Substitutions in a minibinder against a beta/gamma crystallin domain protein

The target is a bacterial beta/gamma crystallin 'Greek key' domain-containing protein.

Target sequence: MRRIIYLLLVVAMMTTTITPASASNVHVVGGGNGTCTYDGYHDYFSDVVFASTQVNSGPCSTVKVEAKIKVNGSWTIRSWYGYSGYVERSWGYDDFNWTRHTVWGGPSPAVWKIY

Starting minibinder sequence: EPELSDELKKKIIKALENSERARKDPEGISKEEAKKMNKFFANVMDELEEEAPGSKLADEMREVQRQFRPIIKAIKSR

Co-folded model of the target and the binder:
Amino acid sequence: MRRIIYLLLVVAMMTTTITPASASNVHVVGGGNGTCTYDGYHDYFSDVVFASTQVNSGPCSTVKVEAKIKVNGSWTIRSWYGYSGYVERSWGYDDFNWTRHTVWGGPSPAVWKIY
Amino acid sequence: EPELSDELKKKIIKALENSERARKDPEGISKEEAKKMNKFFANVMDELEEEAPGSKLADEMREVQRQFRPIIKAIKSR
């Protein structure tokens, strides 16, 4: 734990000059369900998908983010819930298909995919 | 402080050291190394979230991952 705490502090204090990131596989698709507005987000590169589901306005709180990925030769769906209008996760993959995003709290669940 | 296996602690240390190296010397990291580092960090995060969900450590590591991402993108794009 001492080494971990030290490294967290070192990394947090570092200022770097880096080449600006070039275009990547960033996709944002949002909407509204009459009660809330929200965005689904993913970015994938170098065998990792990073994805989130975020409520931007309204009282919705339960959200989910999912990824359809190939792991060890098999396609599977990984998922995680958030309960404060936000969830994010990353998953390593051998291949990537889509993310799926869900927001509860409107007249019906909003569910959509981003490829 | 969450109870973590010694194996997971070593993986966390390696992930943080990779992030430090990427911040200090991105030019010294090949595209293939960057890919391996990215996937390794994601795997470490997966294990940490399973063992200590919602912990302060998991939140801090996620933030390091967010800062690490653009460096990996820059290396891949070279």

All structures and binding outcomes described here are computational estimates, and none has been measured.

Step 1. The starting design, the first incumbent, receives E to D at position 1 and K to Q at position 73, and the variant scores below it. Binder E1 only grazes target M1, whereas K73, on helix 3, hydrogen-bonds to target S24, rests against F45 and forms a salt bridge with D43. The variant cannot be placed reliably. Neutral glutamine cannot keep the salt bridge, a plausible cost, though neither substitution is isolated.

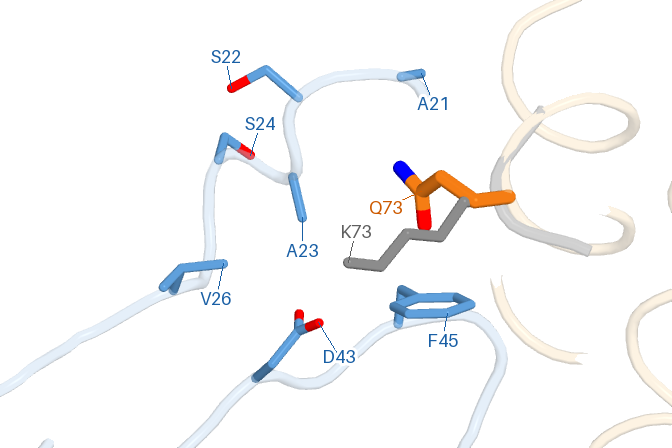
K to Q at position 73, with the old side chain gray, the new one orange and target residues, including S24, D43 and F45, blue. Each close-up shows one of several predicted models, with close polar atoms joined by dashes; only those that persist from model to model count as bonds in the text.

Step 2. E to Y at position 1 with K to Y at position 73 is strongly disfavored by the calculation. Again no dependable binding geometry emerges. Tyrosine at 73 would add bulk while removing the charge that pairs with target D43, but the substitution at the binder's terminus may also contribute.

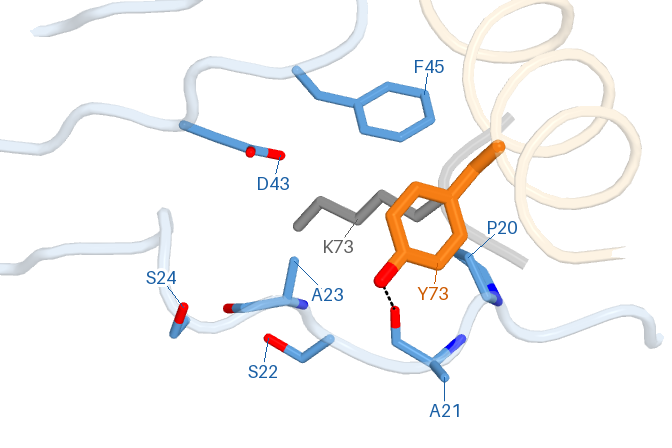
K to Y at position 73, near target S24, D43 and F45.

Step 3. R to L at position 69 scores below the incumbent. On helix 3, binder R69 hydrogen-bonds to target Y41, pairs with D43 and lies against F45 and F50. Leucine could suit the aromatic rings but can make neither polar interaction, which may be why the variant's placement is uncertain.

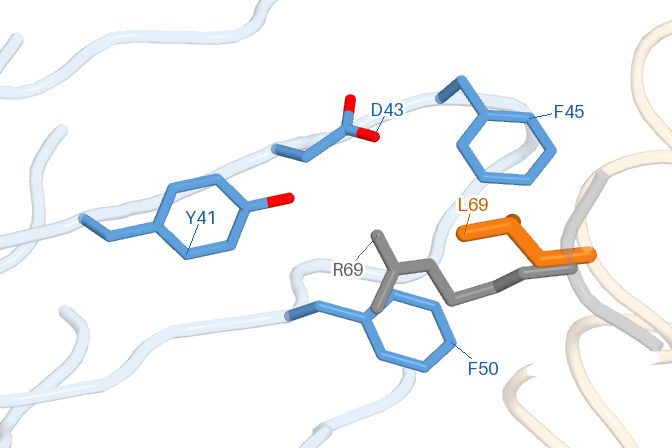
R to L at position 69, with target Y41, D43, F45 and F50.

Step 4. L to E at position 57 is favored by the calculation and is carried forward. The helix 3 leucine only brushes target M1, I4 and L8, and the glutamate holds no persistent contact. Elsewhere, binder K9 loses its packing against target M1, and binder I12 and L16 lose theirs against target I4. These contacts do not explain the gain.

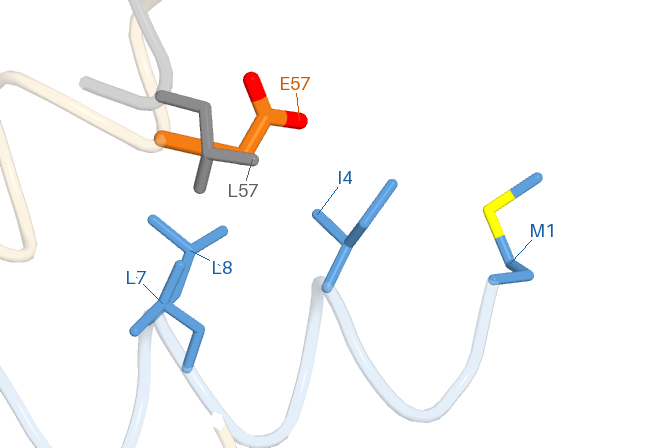
L to E at position 57, with target M1, I4, L7 and L8.

Step 5. With E to D at position 57, the design scores below the new incumbent, so glutamate stays. Neither side chain engages the target consistently. Since both are acidic, charge alone cannot account for the preference; aspartate's lower tendency to form a helix is one possible reason.

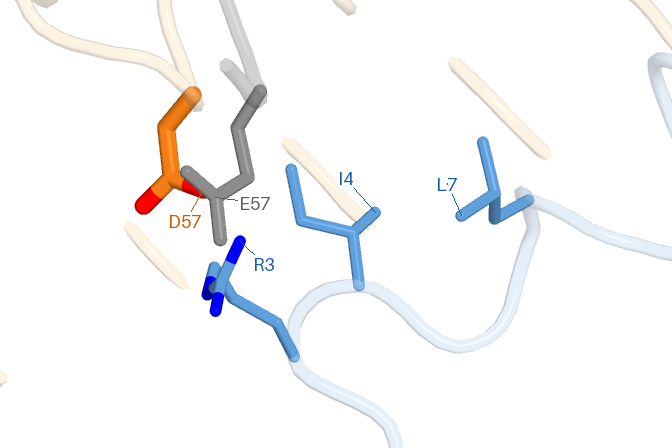
E to D at position 57, near target R3, I4 and L7.

Step 6. I to M at position 13 scores far below the incumbent. Binder I13, on helix 1, makes only glancing contact with target R3 and Y6, and the unbranched, more flexible methionine finds no lasting partner. So small a change in contacts leaves the large penalty unexplained.

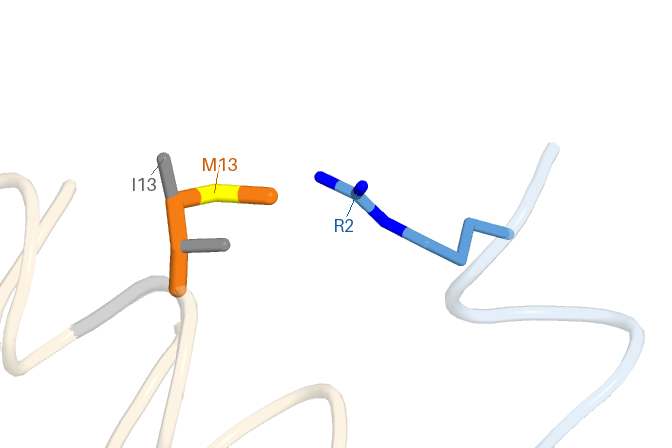
I to M at position 13, with target R2 and the old binder laid onto the new pose.

Step 7. R to K at position 62 is heavily disfavored. Binder R62, on helix 3, lies against target E88 and close to the like-charged R89, while the lysine variant has no trustworthy pose. Positive charge is retained, so arginine's reach or its flat guanidinium group may be what matters.

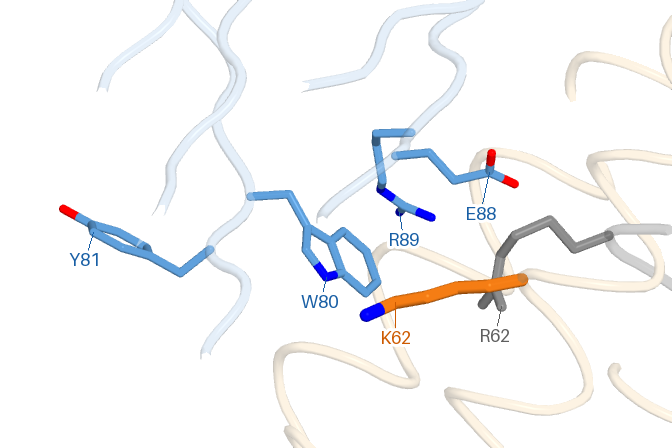
R to K at position 62, near target W80, E88 and R89.

Step 8. E to D at position 49 scores far above the incumbent and takes its place. Binder E49, on helix 2, already packs against target R89 and forms a salt bridge with it. Aspartate keeps both interactions and also meets target W80 as the pose shifts. The shorter side chain may let the helix settle nearer the tryptophan without giving up the charge pair.

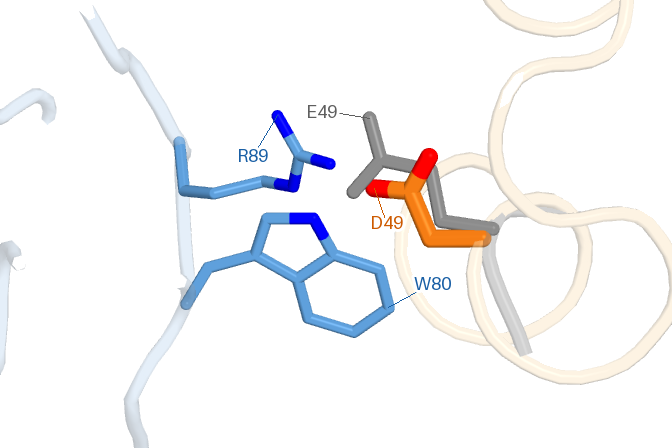
E to D at position 49, with target W80 and R89 and the old binder laid onto the new pose.

Step 9. Combining K to Y at position 35 with R to Y at position 62 gives a design that scores far below the incumbent. Binder K35, on helix 2, rests on target S46, and binder R62 on target E88 and R89. No reliable complex is predicted with aromatic rings replacing these flexible cations. The result agrees with the sensitivity of position 62 in step 7, although the two effects cannot be separated.

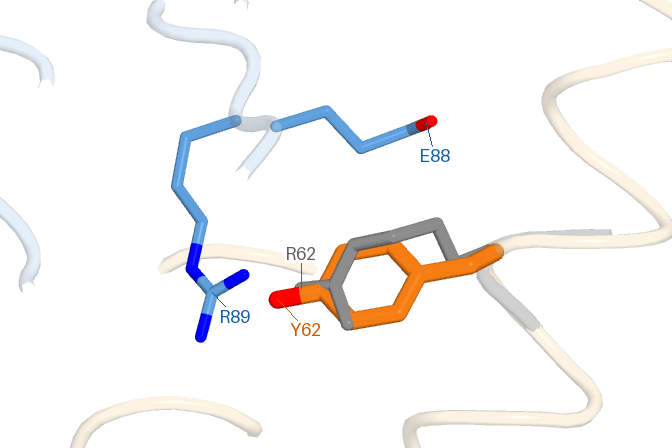
R to Y at position 62, with target E88 and R89 and the variant laid onto the earlier pose.

Step 10. K to Q at position 76 scores about level with the incumbent and is not adopted. Near the end of helix 3, the lysine skims target F45 and S46, whereas glutamine packs against S46 and hydrogen-bonds to it. The added bond brings no evident predicted benefit, perhaps because it merely replaces one to water.

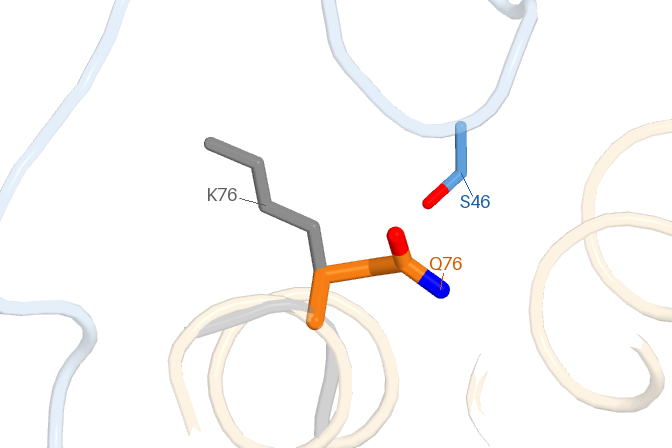
K to Q at position 76, with target S46 and the two binders superimposed.

Step 11. A to S at position 42 is strongly disfavored by the calculation. Both side chains sit against target V48 from helix 2, and serine adds hydrogen bonding to target S90, including its backbone. Meanwhile binder K35 gains a salt bridge with target D47, and binder K39 loses its packing against target Y93. Burying a hydroxyl beside valine may cost more than the new polar contacts return.

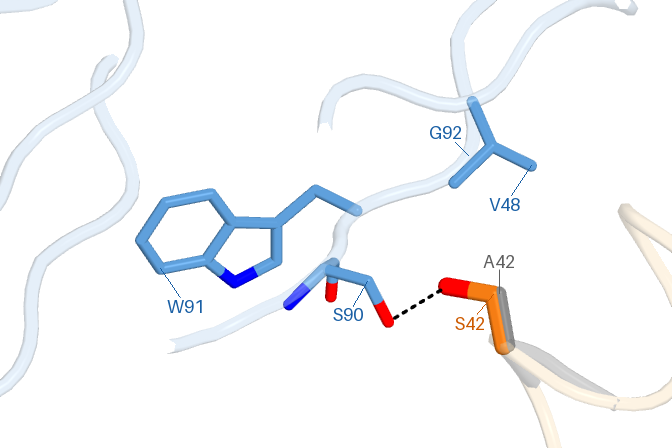
A to S at position 42, with target V48, S90, W91 and G92 and the two binders superimposed.

Step 12. After Q to M at position 65, the design scores below the incumbent. Binder Q65, on helix 3, contacts target F50 and hydrogen-bonds to S90, while methionine only leans on S90. The pose shifts, and binder R69 gains a hydrogen bond to the backbone of target D43. That apparently does not compensate for losing the glutamine's interactions.

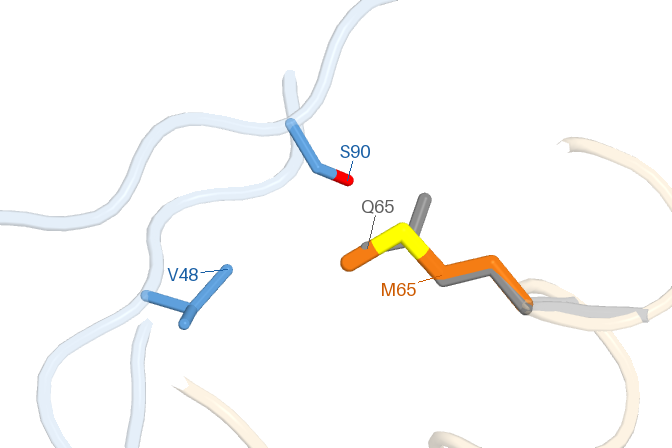
Q to M at position 65, with target V48 and S90 and the two binders superimposed.

Step 13. A to S at position 22 scores far below the incumbent. Neither residue at this helix 1 site has a stable target contact, yet the pose moves. As in step 11, binder K39 stops packing against target Y93 and binder K35 gains a salt bridge with target D47. The effect is presumably indirect, perhaps through helix stability or the binder's internal packing.

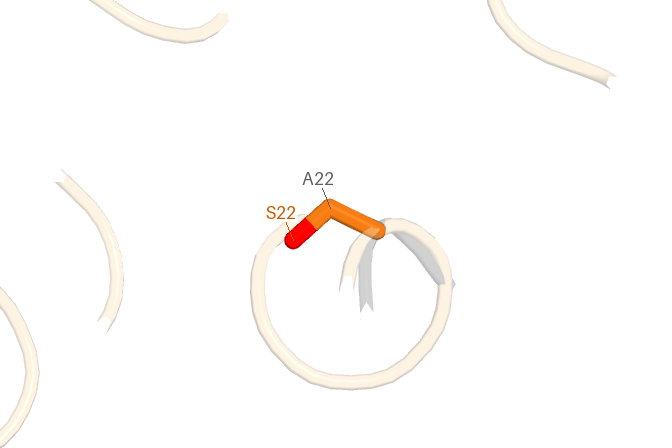
A to S at position 22 in the superimposed binders, with no target residue close enough to draw.

Step 14. A to S at position 42 together with M to R at position 45 is heavily disfavored. In the incumbent, binder A42 meets target V48 and binder M45 scarcely reaches target S90; the variant's binding mode is unresolved. Serine alone carries a large penalty in step 11, so arginine evidently fails to rescue it, and its own effect is unknown.

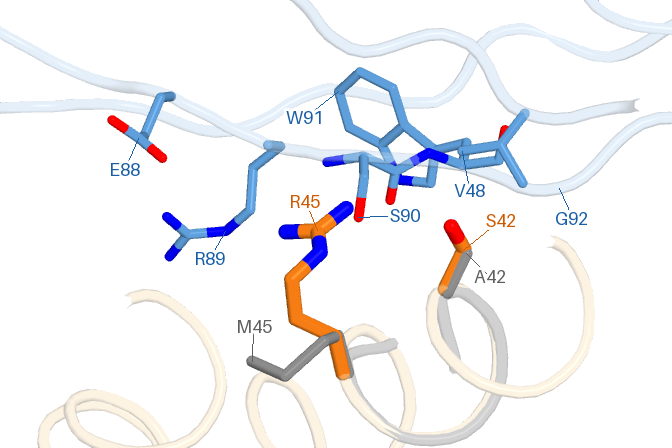
A to S at position 42 and M to R at position 45, laid onto the earlier pose near target V48, S90 and W91.

Step 15. D to E at position 46 with R to K at position 69 scores above the incumbent, and both are carried forward. On helix 2, the longer E46 keeps the salt bridge to target R78 and adds packing against R78 and W91. Binder R69 by this stage only rests on target F45 and F50; lysine keeps those contacts, hydrogen-bonds to target Y41 and forms a salt bridge with D43. Either substitution, or both, could supply the gain.

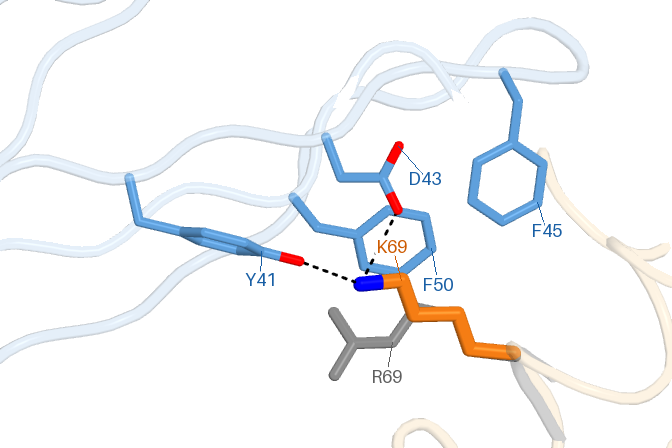
R to K at position 69, with target Y41, D43, F45 and F50 and the two binders superimposed.

Step 16. D to Y at position 49 with K to L at position 69 is strongly disfavored, and the incumbent stands. The substitutions remove the charges that pair binder D49 with target R89 and binder K69 with target D43, and no credible pose results. Hydrophobic bulk seems a poor replacement despite the nearby aromatic rings. Leucine at 69 is also disfavored in step 3, but the tyrosine's share is unknown.

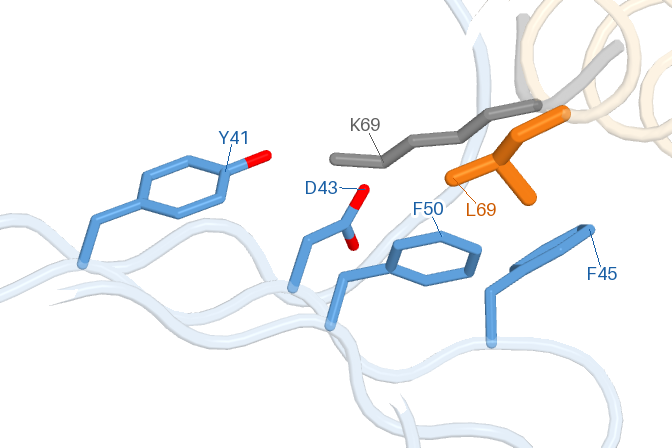
K to L at position 69, with target Y41, D43, F45 and F50.

The best design overall is that of step 15, which scores far above the start and has a confidently predicted interface. It carries D to E at position 46, E to D at position 49, L to E at position 57 and R to K at position 69.

Final sequence: EPELSDELKKKIIKALENSERARKDPEGISKEEAKKMNKFFANVMEELDEEAPGSKEADEMREVQRQFKPIIKAIKSR

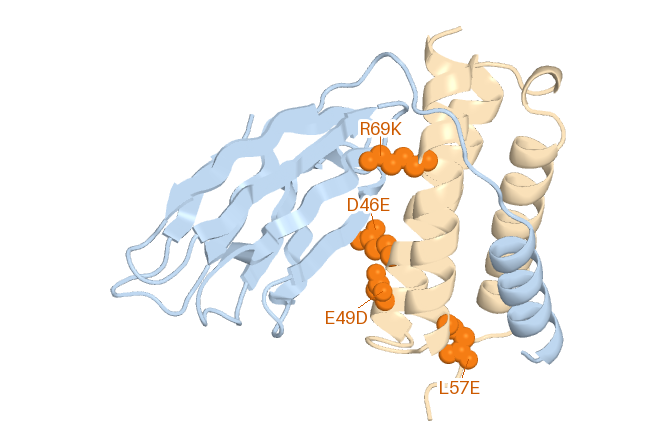
The final complex, with the target pale blue, the binder pale orange and side chains that differ from the start as orange spheres.

The predictions favor a binder whose helices 2 and 3 meet the target's strands with complementary charges of suitable length. On helix 2, this means a short acid at 49 for target R89 and W80, and a small nonpolar residue at 42 against target V48 and W91. On helix 3, it means arginine at 62 beside target E88, glutamine at 65 for target S90, and probably a cation at 73 for target D43. Glutamate at 46, facing target R78, and lysine at 69, among target Y41, D43, F45 and F50, are favored as a pair. Glutamate is also preferred at 57, for unclear reasons.

The modelled interface further relies on positions never varied, including binder I12 and L16 against the hydrophobic target I4, L7 and L8, binder N38 at the backbone of target F45 and S46, and binder K39 and R66 opposite target D94 and E88. The predictions argue against exchanging the salt-bridging residues at 49, 69 and 73 for uncharged ones, against serine at 22 or 42, and against methionine at 13 or 65. They give no reason to assume that an extra hydrogen bond helps, or that a residue with little target contact is free to change.